# Engineering an antibody Fv against rice sulfhydryl oxidase 1

A tyrosine, with a phenylalanine and two cysteines nearby, marks a largely helical face of the ERV/ALR domain of sulfhydryl oxidase 1 from Oryza sativa subsp. japonica. This domain is the target, and the binder is an antibody Fv.

Target sequence: SKSETRGFSCGLWVLMHSLTVRIGDGESQSTFTSICDFIHNFFICEECRKHFYEMCSSVSAPFRTARELSLWLWSTHNKVNMRLMKEEKDMGTGDPLFPKVTW

Starting Fv: VH: QVQLVESGGGVVQPGRSLRLSCAASGFTFRYASMHWVRQAPGKGLEWVAVIEGYDGKTYSVDSVKGRFTISRDNSKNTLFLQMNSLRAEDTAVYYCAKLSVSIFGGFSMAVWGQGTTVTVSS VL: QSVLTQPPSVSAAPGQKVTISCSGSSSNIGRYDVSWYQQLPGTAPKLLIYDNNERPSGIPDRFSGSKSGTSTTLGITGLQTGDEADYYCGTTLGNRLVYVFGGGTKLTVL

Here is the predicted structure of the unmutated complex.
């Protein structure tokens, strides 16, 4: 169940990133909303869901292009990885729960 | 730019009601957890209530439970505080604040409004 | 009776260094990241430090934060008369995003 939980979370990130590279610019804002609502309702870690939703709140303007959304998602993914690495270091594990990605 | 503007304060008698509003702009309001924080004259900050952006759940400090209700209208980007059965000790400047998350996932009250003054006096 | 305990006041001369403490418990400061807020006279509070020791853009590096166990400290070096303000520590309580502030510390620059 722990390894299934990690595999599920990695699959979610792959799905979300794949969406941002397959949409047209006119779909960017609706896709952002769908990602945030999907994570809000279906991501398994409640604390992670609350953190993600608050990161969604920080978006100040509608996304105009798929590239803007994709960059936001990668930046957000990196923030999640940084938080998880810090928590694991604080608990003595040291390994991130999600793949680290930087731009 | 992120902005919060409170309104609705005034002078009222004990036992009466007042509704505060907070107009928000510059962020995706419906996802944000929003707070009310008050400060009695000459006193420190007291957290009053939160409405979570995640699932709309609300929590409040014990001294206002049953009397104050926090709510929001996401279509108008507006936060509310309904204050019933007001008491002299509710006299304060009321601030709305937006919770923000840092790169490392810590939460802080990063944005504050200017405050609106509520005076409860006979 | 604040959950987070701060001294009511501190004072120091211009150019000097001052520290403001904030004490809590394992259920708050010992578990969650701490923020510090500055409230200049007649104004709304402003975020000064987040994540225990990080500065928002525009906050000079003479303001610093640290945390050890269940205590956190705001440090201010090179004191200026414009630093005269009330300072509050704050943190969330659990995953419900409930928040708590310390009782506040009045800094007087003499």
């Amino acid at each position: 169940s722990k390894s299934e939980t990690r595999g599920f979370s990695c699959g979610l990130w792959v799905l979300m990133h794949s969406l941002t590279v397959r949409i047209g610019d006119g779909e960017s804002q609706s896709t952002f909303t769908s990602i945030c609502d999907f994570i809000h309702n279906f991501f398994i870690c409640e604390e992670c869901r609350k953190h993600f939703y608050e990161m969604c709140s920080s978006v100040s303007a509608p996304f105009r292009t798929a590239r803007e959304l994709s960059l936001w998602l990668w930046s957000t993914h990196n923030k999640v990885n940084m938080r998880l690495m810090k928590e694991e270091k604080d608990m003595g594990t040291g390994d991130p729960l999600f793949p680290k990605v930087t731009w | 730019q992120v902005q919060l503007v409170e309104s609705g304060g005034g002078v009222v008698q004990p036992g009466r009601s007042l509704r505060l509003s907070c107009a928000a702009s510059g962020f995706t309001f419906r996802y944000a957890s929003m707070h009310w924080v008050r400060q009695a004259p000459g006193k420190g900050l007291e957290w009053v209530a939160v409405i979570e952006g995640y699932d709309g759940k609300t929590y409040s400090v014990d001294s206002v439970k049953g009397r104050f209700t926090i709510s929001r209208d996401n279509s108008k980007n507006t936060l509310f505080l309904q204050m019933n059965s007001l008491r002299a000790e509710d006299t304060a400047v009321y601030y709305c604040a937006k919770l923000s998350v840092s790169i490392f996932g810590g939460f802080s009250m990063a944005v504050w409004g200017q405050g609106t003054t509520v005076t409860v006096s006979s | 009776q604040s959950v987070l305990t701060q001294p009511p006041s501190v004072s120091a001369a211009p150019g000097q260094k001052v520290t403001i403490s904030c004490s809590g418990s394992s259920s708050n400061i010992g578990r969650y990241d701490v923020s510090w807020y500055q409230q200049l006279p007649g104004t709304a509070p402003k975020l000064l430090i987040y994540d225990n020791n990080e500065r928002p853009s525009g906050i000079p590096d003479r303001f610093s934060g640290s945390k050890s166990g269940t205590s956190t400290t705001l440090g201010i070096t090179g004191l200026q008369t414009g630093d005269e303000a009330d300072y509050y520590c704050g943190t969330t309580l659990g995953n419900r995003l409930v928040y708590v502030f310390g009782g506040g510390t009045k800094l007087t620059v003499l």

All structures and changes in binding here are predicted by computer, and none is measured. Antibody residues are labelled HC (heavy chain) or LC (light chain), unlabelled residues belong to the target, and numbering is sequential along each chain. Each mutant is built from and compared with the baseline, the best design so far.

## Mutant 1

HC Y31->L, HC Y54->V and HC D55->H together underperform the starting design in silico. Originally, HC Y31 in CDR-H1 rests against F32, C36, Y53, C56 and S57, while HC Y54 in CDR-H2 contacts H40, R49, K50 and Y53. The mutant cannot be placed reliably on the target. Losing both rings may remove too much packing, though no substitution is isolated.

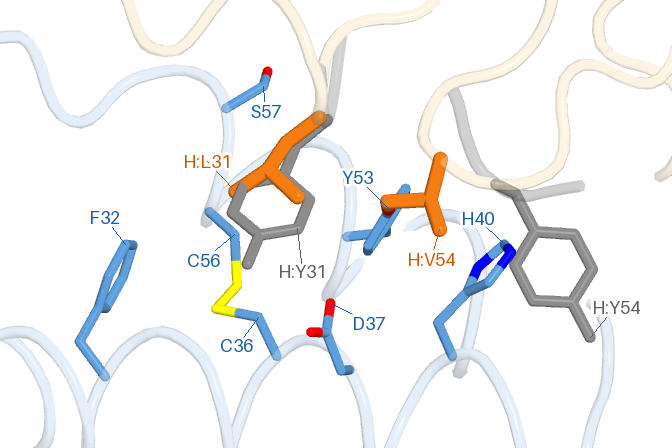
HC Y31->L and HC Y54->V near F32, H40 and Y53, with old side chains gray, new ones orange and target residues blue. Only one of the repeated predictions is pictured each time, with dashes for its possible hydrogen bonds; the description keeps to bonds found in a majority of the models.

## Mutant 2

With HC D55->T, HC F104->D and HC G105->W, the design roughly matches the baseline, which stays. In CDR-H3, the tryptophan reaches M55, W72, T76 and K79, but the glycine's backbone hydrogen bond to H51 and the phenylalanine's contact with K86 disappear. Gains and losses may cancel.

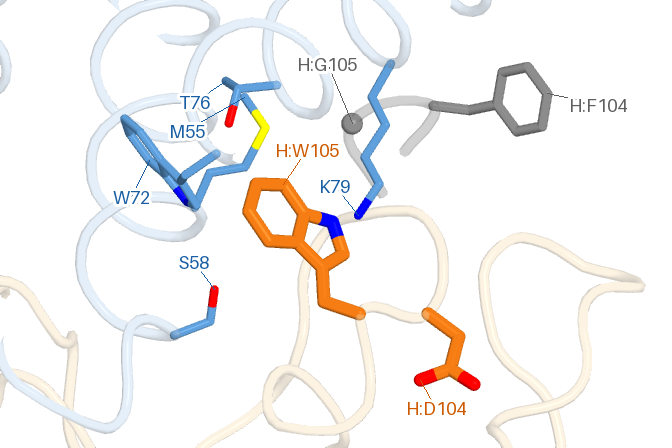
HC G105->W and HC F104->D near M55, W72, T76 and K79, with the old binder laid onto the new pose.

## Mutant 3

Combining HC Y54->P, LC R96->G and LC L97->F slightly outperforms the baseline in silico. The proline keeps only the tyrosine's contact with Y53. In CDR-L3, LC F97 lies against K50, whereas the leucine merely grazed E54, and LC position 96 remains marginal. A ring against the lysine's hydrocarbon stem may help, but the credit cannot be divided. All three substitutions enter the baseline.

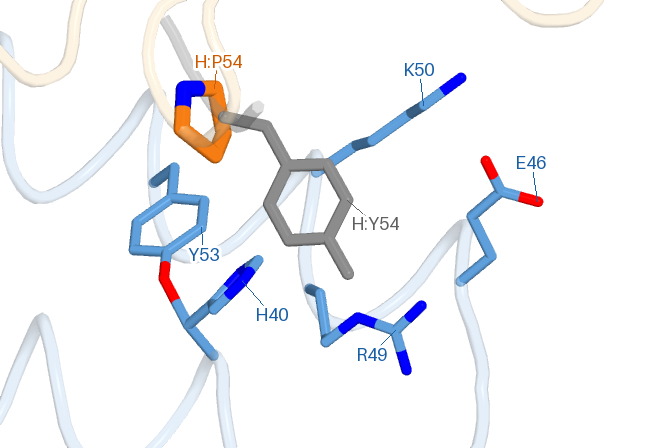
HC Y54->P beside H40, R49, K50 and Y53.

## Mutant 4

HC P54->Y, HC K98->S and HC F104->D underperform by a wide margin in silico. In the baseline's CDR-H3, HC K98 hydrogen-bonds to S57 and HC F104 leans on M82 and K86. The shorter replacements may forfeit these contacts, but the modelled complex is too uncertain to tell.

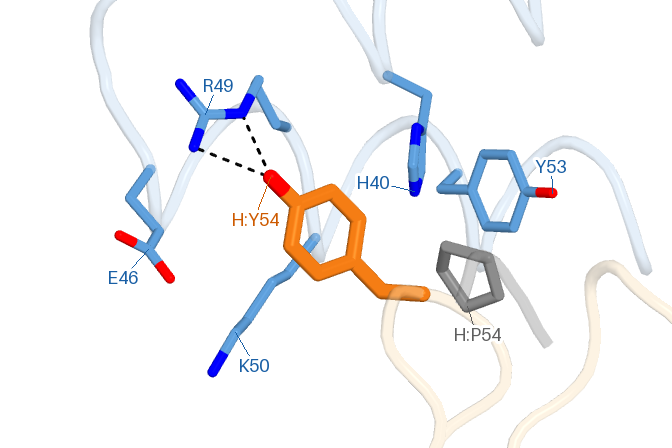
HC P54->Y beside H40, R49, K50 and Y53.

## Mutant 5

The mutant carrying HC Y31->D, HC K98->T and LC F97->E underperforms severely in silico. The original residues provide aromatic packing around Y53 and K50, plus hydrogen bonds to T33, D37 and S57. No dependable binding geometry emerges, perhaps because carboxylates substitute poorly for the two rings.

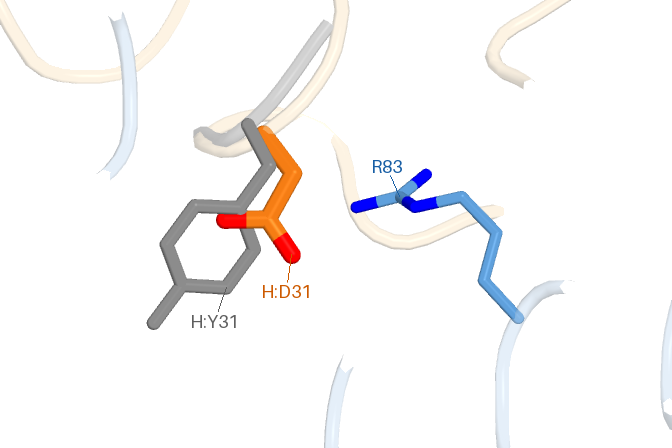
HC Y31->D and target R83, with the old binder laid onto the new pose.

## Mutant 6

HC A32->Y, HC G105->D and LC N95->R greatly underperform in silico. In the baseline, HC A32 skims E54 and S57, HC G105 bonds to H51 through its backbone, and LC N95 brushes E47 and K50. Three larger side chains could crowd the interface, although without a trustworthy pose this is conjecture.

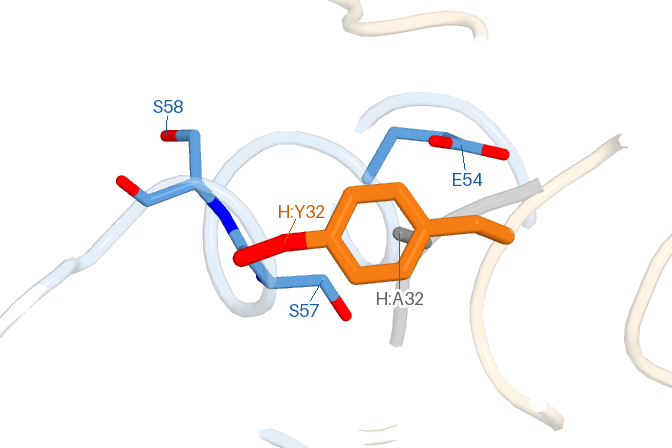
HC A32->Y near E54, S57 and S58.

## Mutant 7

HC P54->Y, HC F104->D and LC T92->L leave predicted binding about level and are not kept. The tyrosine adds contacts with D37 and H40, the aspartate gives up packing against M82 and K86, and LC position 92 has no lasting contact either way. Mutant 4 shares both HC substitutions, so its decline now points toward HC K98->S.

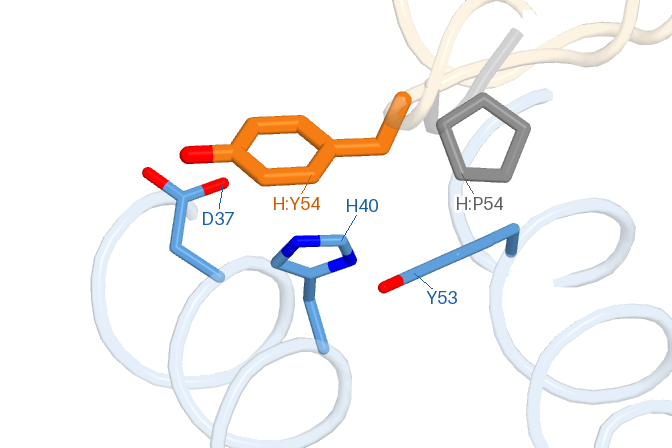
HC P54->Y beside D37, H40 and Y53.

## Mutant 8

Introducing HC F27->Q, HC S33->K and HC P54->F makes the design underperform in silico. HC S33 holds E54 through both backbone and side chain; the lysine forms a salt bridge instead, but brings its positive charge near K50. HC T28 also loses its backbone pairing with S57 and V59. These costs may outweigh the new contacts of HC Q27 with Q29 and HC F54 with H40.

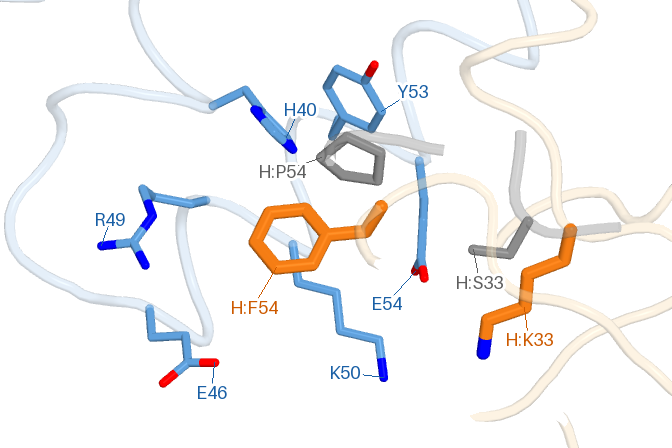
HC P54->F and HC S33->K near H40, K50, Y53 and E54.

## Mutant 9

On its own, HC P54->G slightly outperforms the baseline in silico and is carried forward. The glycine only grazes Y53, where the proline sat against it, so the contacts do not explain the gain. Greater backbone freedom in CDR-H2 is one possibility.

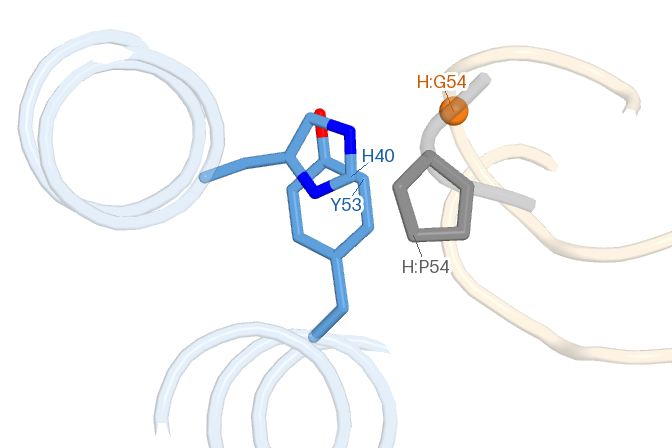
HC P54->G near H40 and Y53.

## Mutant 10

HC S33->N, HC I103->L and HC F104->Y underperform in silico. The two CDR-H3 replacements keep their partners among K79, M82 and K86. The asparagine bonds to E54 through its side chain but lacks the serine's backbone bond, and HC Y31 loses its bond to D37. Either loss could contribute.

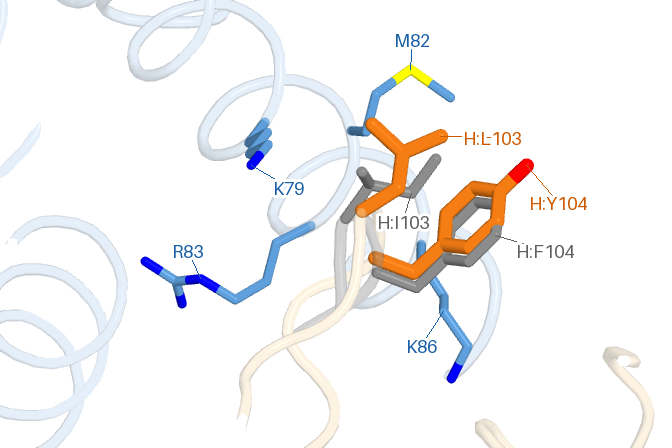
HC I103->L and HC F104->Y beside K79, M82, R83 and K86.

## Mutant 11

HC E52->Y, HC F107->L and LC E54->Q make little difference in silico, and the baseline stands. The tyrosine trades a salt bridge with K50 for packing against it. HC L107 covers H51 and E54 as the phenylalanine did, suggesting that a ring is dispensable there. LC position 54 stays out of regular contact.

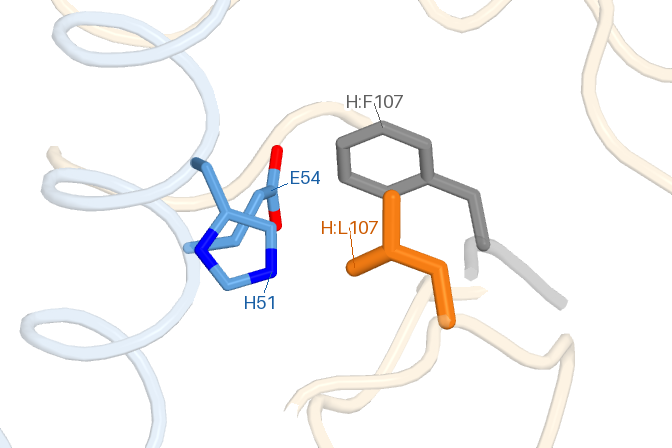
HC F107->L beside H51 and E54.

## Mutant 12

With HC S33->N, HC D55->G and HC I103->L, the Fv underperforms in silico. This time the asparagine keeps only the backbone bond to E54, while contacts at the other two positions are unchanged. Serine may fit E54 better, but both asparagine mutants also carry HC I103->L, so the effects cannot be separated.

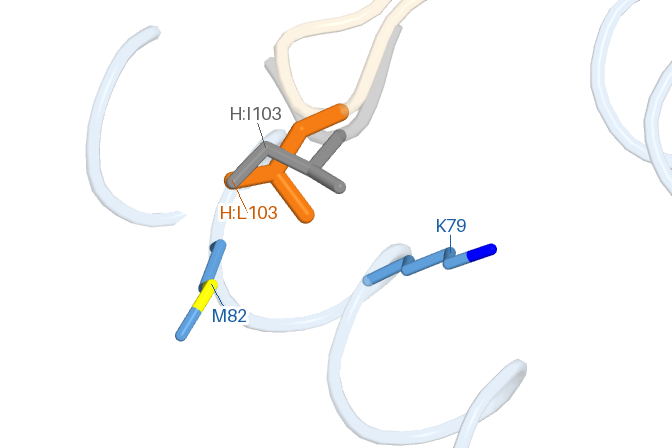
HC I103->L beside K79 and M82.

## Mutant 13

HC I103->D, HC F107->L and LC N95->P outperform the baseline in silico, and all three are kept. The aspartate largely withdraws from K79 and M82, the leucine retains H51 and E54, and the proline meets E46 where the asparagine had no stable partner.

In CDR-L1, LC R31 gains a salt bridge and LC Y32 a hydrogen bond, both with E47. Broader light-chain engagement of this acidic patch may explain the gain, though the salt bridge also appears in mutants 10 and 11 without a net benefit.

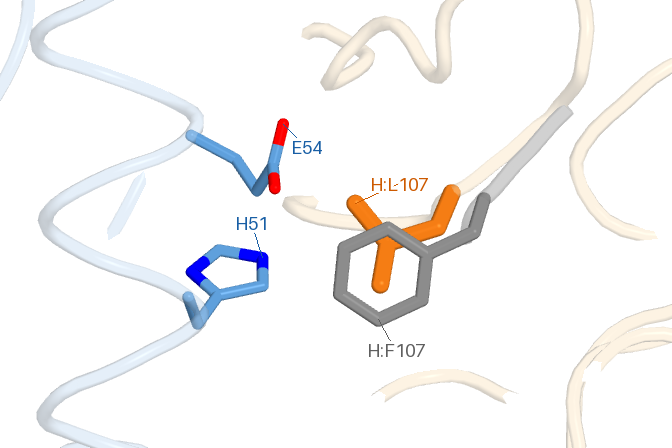
HC F107->L near H51 and E54.

## Mutant 14

The single substitution HC Y31->F underperforms in silico. The ring still sits among F32, C36, Y53, C56 and S57, but without the hydroxyl the bond to D37 is gone. Nearby HC T28 also loses its backbone pairing with S57 and V59, suggesting that the hydroxyl helps position CDR-H1.

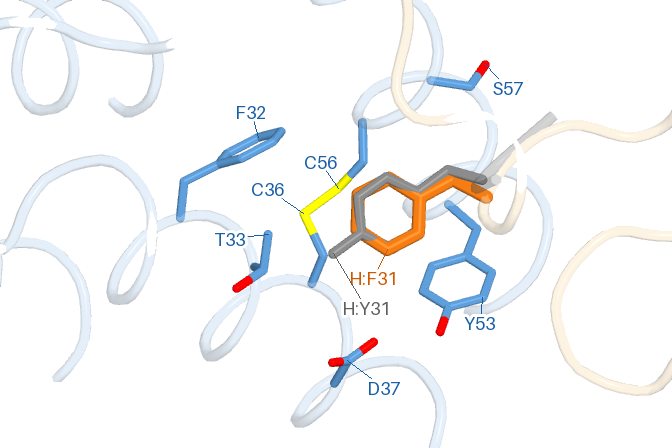
HC Y31->F among F32, C36, D37, Y53 and C56.

## Mutant 15

HC Y31->L, now tested alone, underperforms in silico. Leucine preserves much of the packing but loses C36 and the bond to D37. Taken with mutant 14, this suggests that hydrophobic bulk meets only part of this pocket's needs.

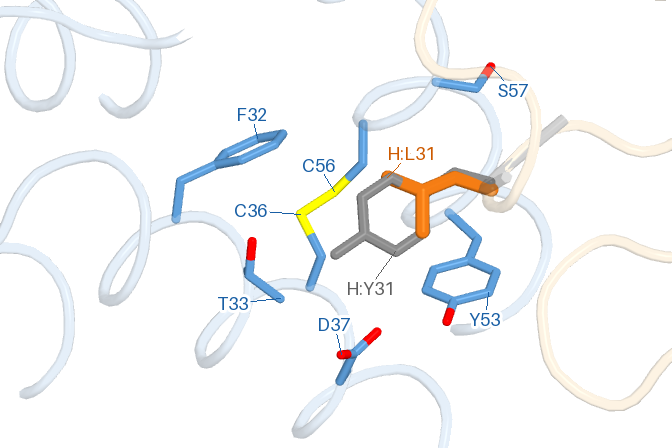
HC Y31->L among F32, C36, D37, Y53 and C56.

## Mutant 16

After HC G105->Y, the design underperforms sharply in silico. The glycine's backbone bonds to H51 and R83, whereas the tyrosine finds no consistent partner, and HC T28 loses its backbone pairing. Size alone may not be the cause: the tryptophan in mutant 2, in a different background, finds new packing and is tolerated.

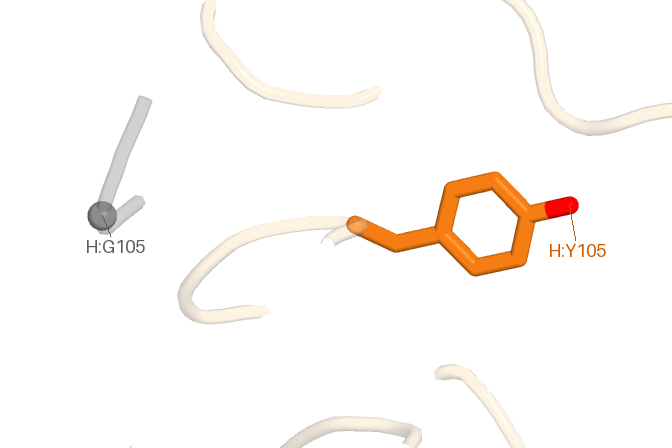
HC G105->Y, with the old binder laid onto the new pose and no target residue near enough to draw.

## Mutant 17

The charge reversal HC E52->R underperforms heavily in silico. The CDR-H2 glutamate pairs with K50; the arginine reaches E46 but sets a positive charge beside that lysine. HC L107 also leaves H51 and E54. Repulsion is a plausible cause, since an uncharged tyrosine is tolerated here in mutant 11.

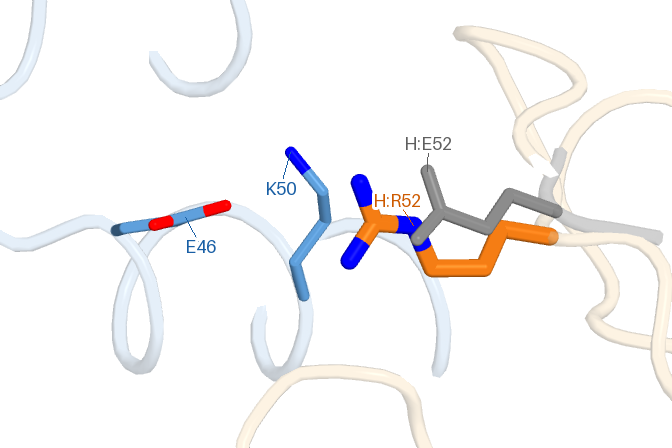
HC E52->R near E46 and K50.

## Mutant 18

LC R31->Y underperforms by a large margin in silico. The salt bridge to E47 vanishes and the tyrosine makes no lasting contact, while HC G105 and HC L107 lose hold of H51. In this baseline, the charge pair may help orient the whole Fv.

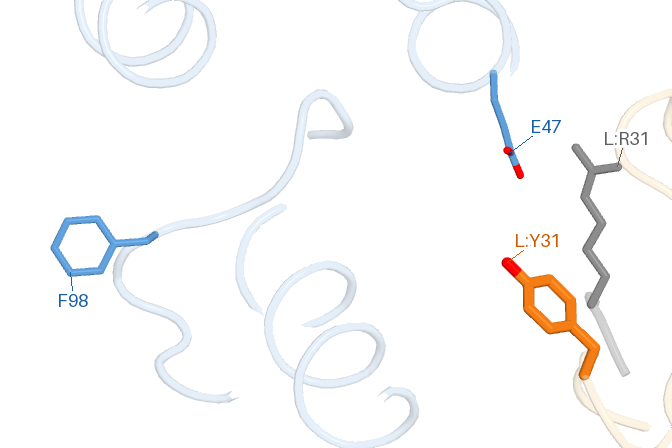
LC R31->Y near target E47 and F98.

## Mutant 19

Together, HC E52->N, HC D103->V and LC G96->N underperform in silico. The valine gains packing against K79 and M82 and a backbone bond to R83, and LC N96 hydrogen-bonds to K50. However, HC N52 cannot form the salt bridge with K50, and HC L107 loses H51 and E54. These losses may outweigh the additions.

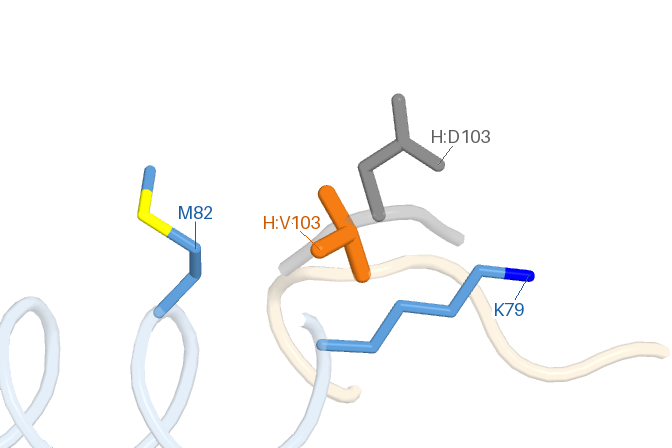
HC D103->V beside K79 and M82.

## The final design

Mutant 13 is the best overall and far outperforms the starting Fv in silico, although its interface is predicted with only moderate confidence. Relative to the start, it carries HC Y54->G, HC I103->D, HC F107->L, LC N95->P, LC R96->G and LC L97->F.

Final Fv: VH: QVQLVESGGGVVQPGRSLRLSCAASGFTFRYASMHWVRQAPGKGLEWVAVIEGGDGKTYSVDSVKGRFTISRDNSKNTLFLQMNSLRAEDTAVYYCAKLSVSDFGGLSMAVWGQGTTVTVSS VL: QSVLTQPPSVSAAPGQKVTISCSGSSSNIGRYDVSWYQQLPGTAPKLLIYDNNERPSGIPDRFSGSKSGTSTTLGITGLQTGDEADYYCGTTLGPGFVYVFGGGTKLTVL

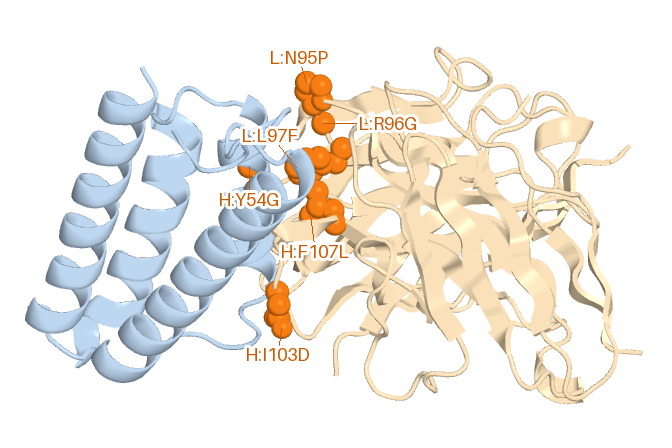
The final complex, with the target pale blue, the binder pale orange and side chains that differ from the start as orange spheres.

## What this target wants from a binder

The clearest preferences come from single substitutions. The predictions favor tyrosine at HC 31, with its ring beside Y53 and its hydroxyl toward D37. They also favor complementary charges, HC E52 facing K50 and LC R31 facing E47, and glycine at HC 105, whose backbone meets H51 and R83. Glycine has a slight edge over proline at HC 54.

Less directly, the predictions support a small hydroxyl side chain at HC 33 for E54, lysine at HC 98 for S57, and intact backbone pairing of HC T28 with S57 and V59. Nonpolar residues round out the modelled interface: HC V101 at M55, HC F104 at M82, HC L107 at H51, LC P95 at E46 and LC F97 at K50.

The predictions argue against trimming HC Y31, placing a positive charge beside K50, removing the arginine that pairs with E47, or adding bulk at HC 105 that finds nothing to rest against. Extra contacts at one position do not reliably improve predicted binding when established contacts elsewhere are lost.